User: What is the target?

Model: It is a peptidase A2 domain-containing protein from unclassified Elusimicrobiota, possibly just one domain of it.

User: Here are the sequences.

Target: MHFVRFRYQRRKSLILGIVLRPIVSIKVYSKNSVIIVDDVLADTGADITVLPRNLGELLVDDITKGKYVEIKGVVPSANLISYIHHFKIKLGEKIFPVPVAVADSDNVPPILGRCKALDLFNVKFNKGREVIFLGDNKEHNR

Starting minibinder: MVIEVDSREEAVSAIKRALDKAAAKGKRLIIRVSNDDDTFTIEMIDEDTGETLLYVRVRVRDEQ

Where do they meet?

Model: The site includes the target's strand from S33 to V37, flanking loop residues N32, D38 and D39, strand residues R10 to K12, and helical N54, L55, E57 and L58. The binder's second strand pairs with target N32, V34 and I36 through backbone hydrogen bonds, while its first helix meets the target helix. All structures and outcomes here are computed, not measured.

User: The first step is S34->H. This binder strand serine only grazes target D38. Does the substitution favour binding or disfavour it?

Model: It favours predicted binding and becomes the reference, the best design so far. Histidine hydrogen-bonds to target D38, probably thanks to its longer reach, although binder R32 loses its salt bridge to that aspartate.

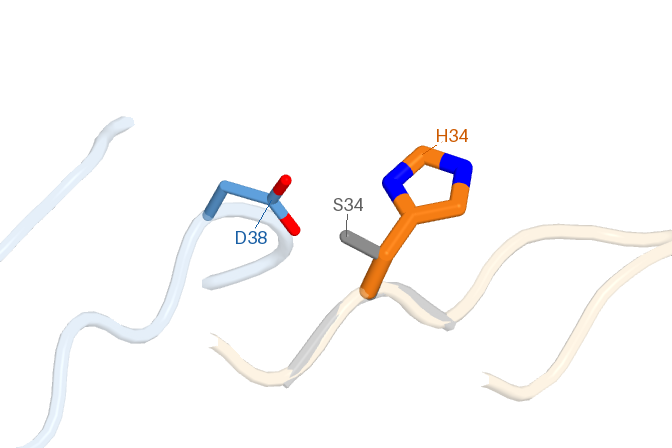
Close-up of S34->H beside target D38, with the old side chain gray, the new one orange and target residues blue. These views use one predicted model apiece and draw its polar contacts as dashes; only those that persist from model to model count as bonds in the text.

User: Binder I15, in the first helix, brushes target L58. Will the target be bound less tightly after I15->L?

Model: Yes, far less tightly in the prediction, so isoleucine stays. Leucine rests against target L58, but binder V12 loses that contact and binder A23 leaves target N32. The different branching may shift how the helix sits.

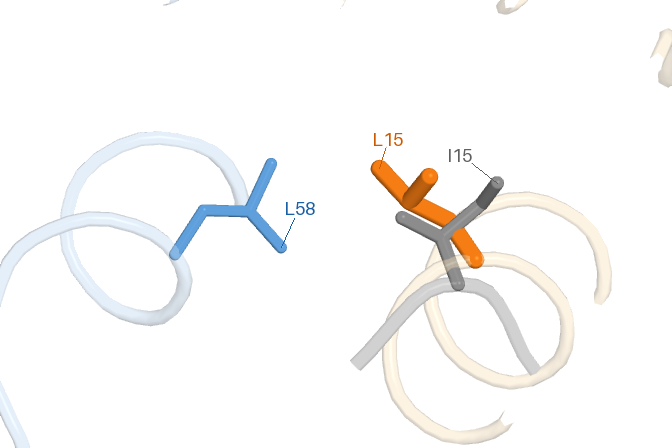
Close-up of I15->L with target L58.

User: Binder strand residue I30 lies against target V34 and I36. Say what I30->F does to the interaction.

Model: It loosens the modelled interaction and is dropped. Phenylalanine touches the same residues, so the contacts don't explain the loss; the ring may be too bulky here.

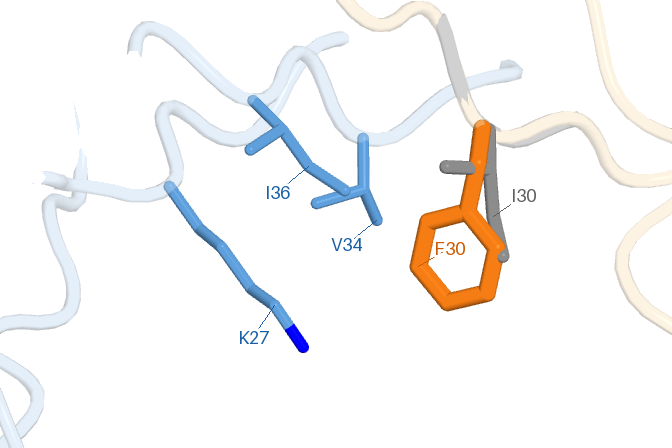
Close-up of I30->F with target K27, V34 and I36.

User: Binder N35, late in the pairing strand, touches and hydrogen-bonds to target D39. Rank N35->Y against the reference: which binds more strongly?

Model: The reference is predicted to, and it stands. Tyrosine keeps a backbone bond to target D39 and reaches target P52 and P110. Despite further gains elsewhere, binder L29 loses its backbone bond to target N32, suggesting that accommodating the ring strains the strand's other end.

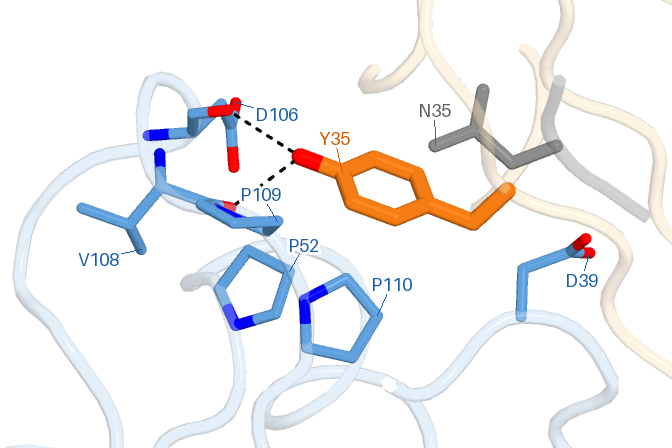
Close-up of N35->Y with target D39, P52, P110 and their neighbours.

User: Binder H34 hydrogen-bonds to target D38. Does H34->T favour binding or disfavour it?

Model: It disfavours computed binding, so histidine remains. Threonine makes no lasting target contact, and the return of binder R32's salt bridge to target D38 does not make up for it. Like serine, threonine seems too short.

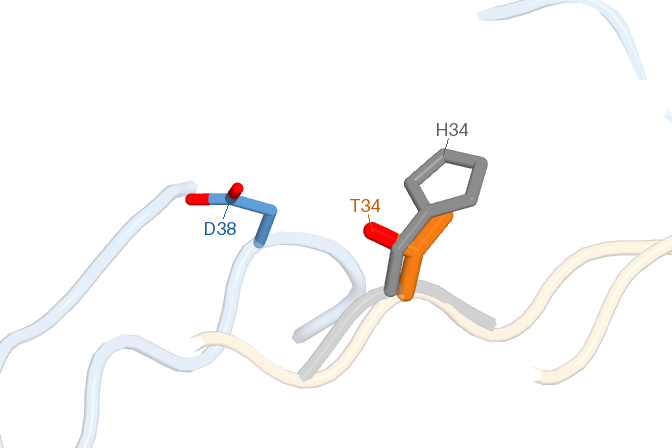
Close-up of H34->T with target D38.

User: Binder helix residue A14 has no consistent contact with the target. Will binding be less tight after A14->L?

Model: No, about equally tight in the model, and the reference is unchanged. Leucine doesn't engage the target either, so its extra hydrophobic surface apparently adds nothing.

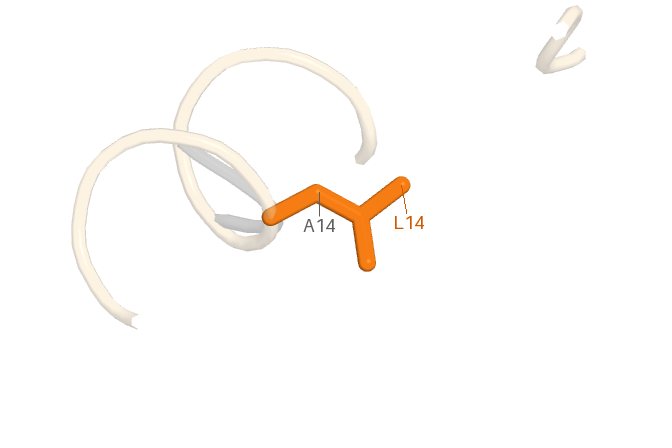
Close-up of A14->L, with no target residue near enough to draw.

User: On the same helix, binder K16 forms a salt bridge with target D61. What does K16->Q do to the interaction?

Model: It greatly loosens the predicted interaction, so lysine is kept. Glutamine hydrogen-bonds to the backbone of target E57, but the salt bridge is gone. A positive charge probably suits this acidic stretch of the target.

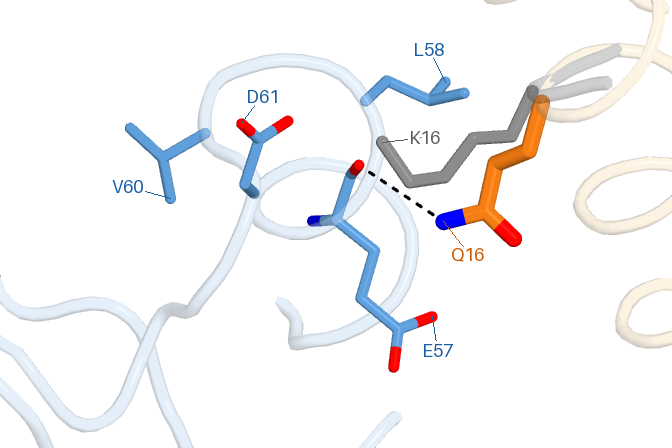
Close-up of K16->Q with target E57, L58, V60 and D61.

User: Binder R28, in the loop before the pairing strand, skims target N32. Which binds more strongly, R28->P or the reference?

Model: The reference, by a wide computed margin, so it stays. Proline has no stable target contact, and neighbouring binder L29 loses its backbone bond to target N32. The rigid ring likely distorts the entry to the strand.

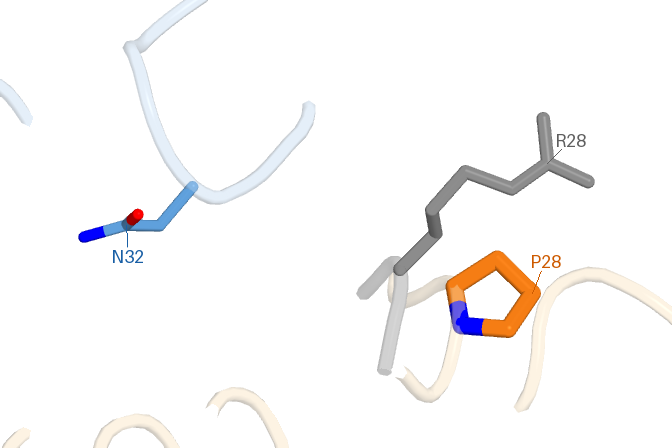
Close-up of R28->P with target N32.

User: Binder helix residue L19 lightly touches target S33 and L58. Does L19->Q favour binding or disfavour it?

Model: It favours modelled binding and joins H34 in the reference. Glutamine lies against target L58 and hydrogen-bonds to its backbone and to target S33. The amide seems to satisfy polar groups that leucine cannot.

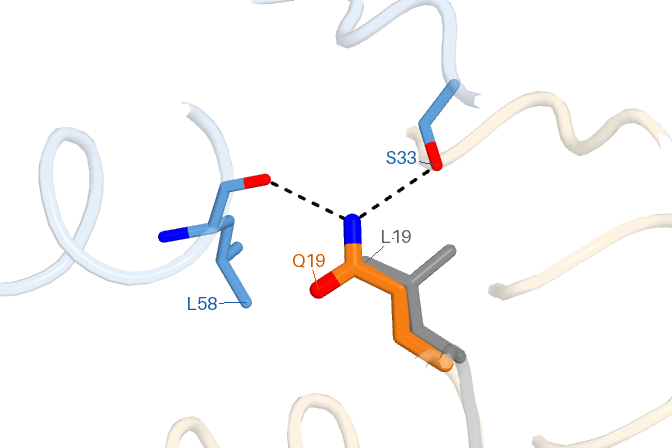
Close-up of L19->Q with target S33 and L58.

User: Binder I31 pairs through its backbone with target V34 and I36 and nestles against target I35. Will the target be bound less tightly after I31->T?

Model: Yes, much less tightly by prediction, and the substitution is discarded. The backbone bonds survive, but the contact with target I35 goes, as do binder Q19's hydrogen bonds. A smaller, polar side chain probably underfills the space where strand and helix meet the target.

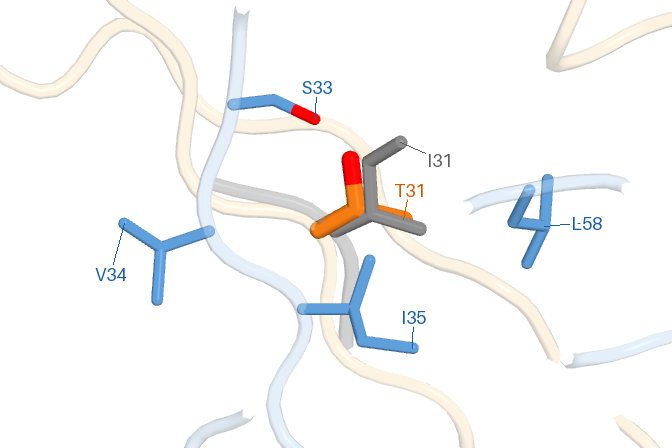
Close-up of I31->T with target S33, V34, I35 and L58.

User: Binder strand residue R32 leans on target I36. Say what R32->E does to the interaction.

Model: Nothing notable; the predicted interaction holds, and the reference keeps arginine. Glutamate also leans on target I36, suggesting that the side chain's carbon stem matters more than its charge.

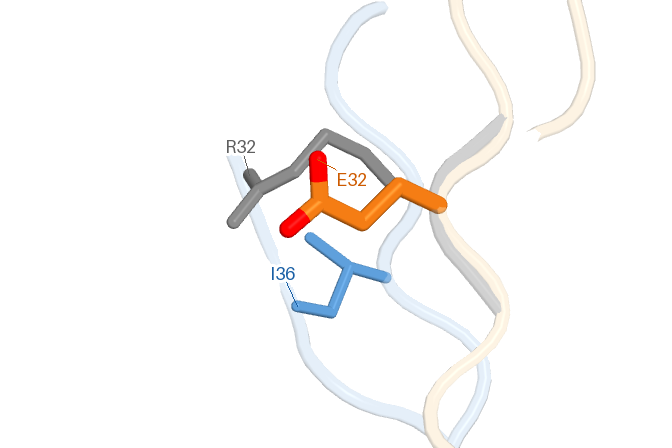
Close-up of R32->E with target I36.

User: Binder V12, early in the first helix, contacts target N54 and L58. Rank V12->F against the reference.

Model: The variant appears stronger in the prediction and becomes the reference, with Q19 and H34 retained. Phenylalanine adds target L55 to those contacts, likely covering the hydrophobic face of the target helix more fully. Binder N35 also gains a backbone bond to target R11, while binder D38 loses its salt bridge with target K12.

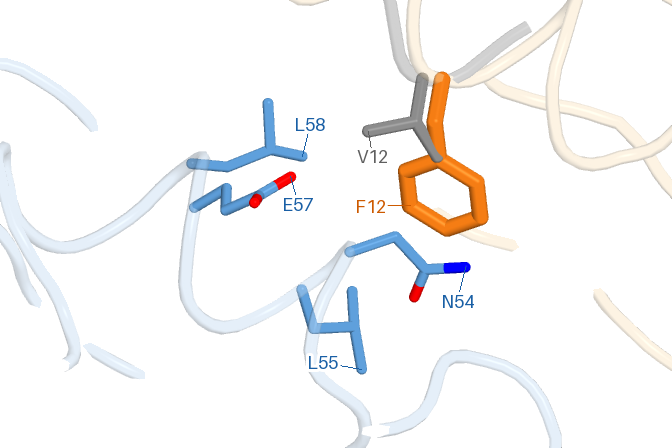
Close-up of V12->F with target N54, L55, E57 and L58.

User: With F12 present, binder I31 still has its backbone bonds to target V34 and I36. Does I31->T favour binding or disfavour it now?

Model: It again disfavours predicted binding, so isoleucine stays. The strand pairing persists, but binder I15, K16 and Q19 all lose their close contact with target L58. Isoleucine thus seems to hold the helix in position.

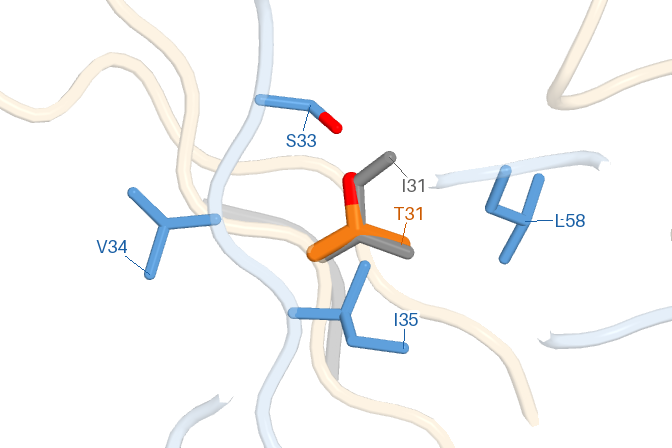
Close-up of I31->T with target S33, V34, I35 and L58.

User: Binder I30 now rests on target I36. Will binding be less tight after I30->V?

Model: No, it is expected to be about as tight, and the reference stands. Valine keeps the contact with target I36. Taken with the phenylalanine result, this suggests a compact, branched side chain is enough.

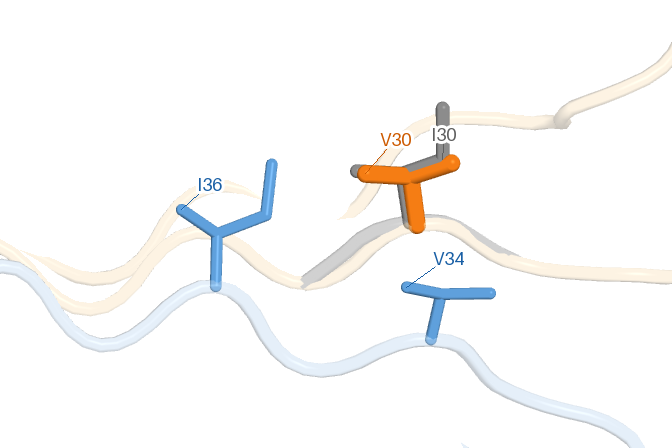
Close-up of I30->V with target V34 and I36.

User: Binder L29 opens the strand, bonding through its backbone to target N32 and V34 and touching target S33. What does L29->G do to the interaction?

Model: It loosens the computed interaction and is not kept. Glycine only grazes target S33 and V34, without those backbone bonds, and binder Q19 loses its bond to target S33. Binder R28 picks up nearby contacts, but flexible glycine probably lets the strand fray.

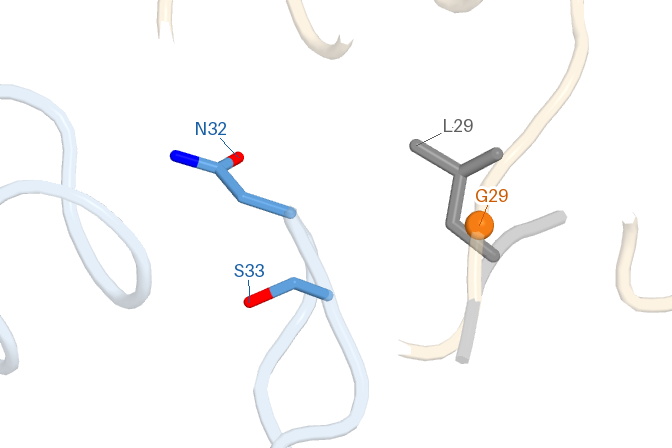
Close-up of L29->G with target N32 and S33.

User: Binder R8, near the start of the helix, makes no persistent target contact. Which binds more strongly, R8->E or the reference?

Model: Neither; their predictions look equivalent, so arginine remains. Glutamate also stays clear of the target, which presumably makes the charge reversal harmless.

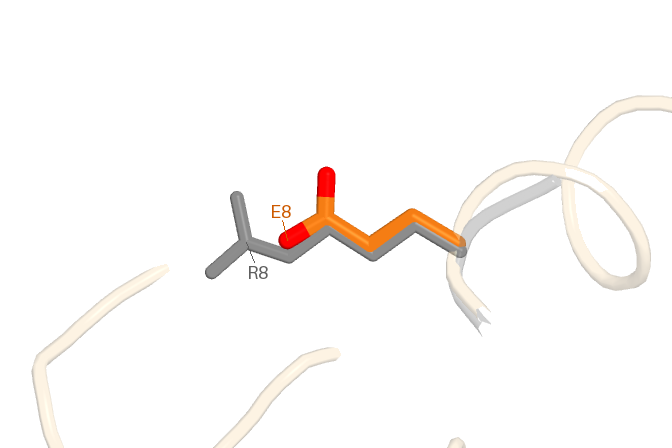
Close-up of R8->E, with no target residue near enough to draw.

User: Binder N35 touches and hydrogen-bonds to target D39, and has a backbone bond to target R11. Does N35->K favour binding or disfavour it?

Model: Neither, the model suggests, and the reference is unchanged. Lysine still touches target D39 and keeps the bond to target R11, trading the D39 hydrogen bond for a backbone bond to target D38. The exchange appears even.

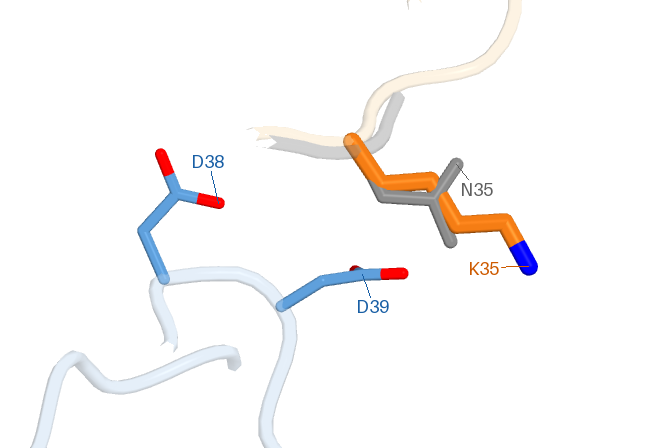
Close-up of N35->K with target D38 and D39.

User: Binder loop residue K27 just brushes target N32. Will binding be less tight after K27->S?

Model: No, about equally tight in the prediction, so lysine stays. Serine's contact with target N32 is just as faint, and this side chain seems to contribute little.

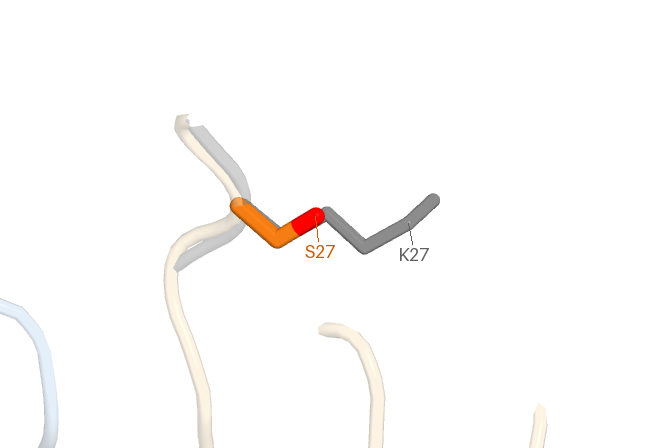
Close-up of K27->S, with no target residue near enough to draw.

User: Binder N35 still engages target R11 and D39. Say what N35->R does to the interaction.

Model: Nothing notable; the modelled interaction holds, and asparagine is retained. Like lysine, arginine touches target D39 and forms backbone bonds to target R11 and D38, with no salt bridge. Flexible polar side chains apparently fit here more easily than tyrosine.

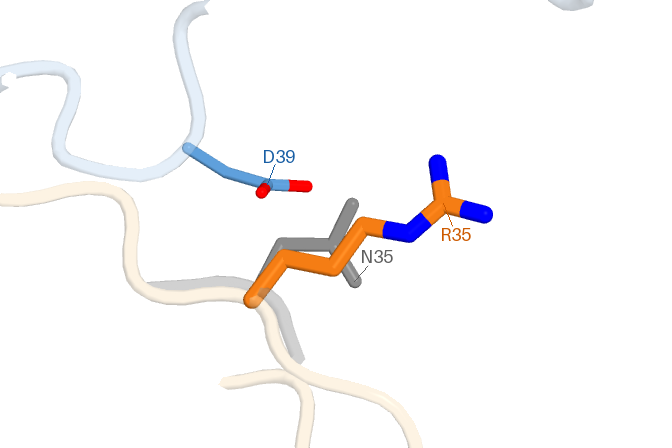
Close-up of N35->R with target D39.

User: Which design is best overall?

Model: The one carrying V12->F/L19->Q/S34->H. It is predicted to bind far better than the starting design, with a confidently modelled interface.

Its sequence is: MVIEVDSREEAFSAIKRAQDKAAAKGKRLIIRVHNDDDTFTIEMIDEDTGETLLYVRVRVRDEQ

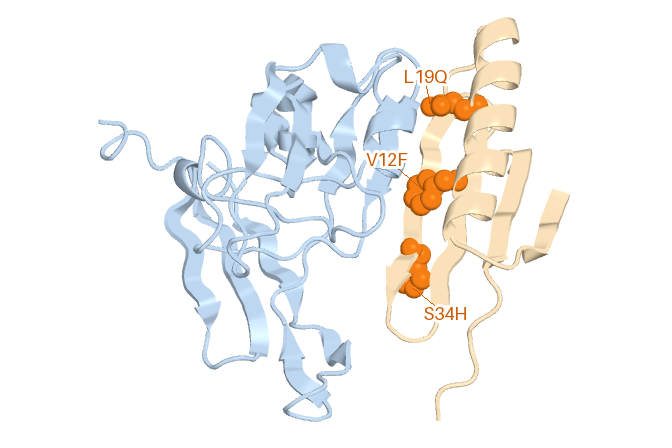
The whole final complex, with the target pale blue, the binder pale orange and the side chains that differ from the start as orange spheres.

User: What does this target want from a binder?

Model: The predictions favour a strand paired with target N32, V34 and I36, beside a helix covering target L58. On the binder's strand, they favour leucine at 29, a compact hydrophobe at 30, isoleucine at 31 and a polar, non-aromatic residue at 35. Histidine at 34 beats the shorter serine and threonine, though its bond to target D38 does not persist in the final model.

On the binder's helix, they favour phenylalanine at 12 against target N54, L55 and L58, isoleucine at 15, lysine at 16 near the target's acidic residues, and glutamine at 19 bridging target S33 and L58. Binder positions 8, 14, 27 and 32 tolerate the substitutions tried.

The predictions argue against proline at binder position 28, glycine at 29, aromatic rings at 30 or 35, threonine at 31, leucine at 15 and removing the charge at 16.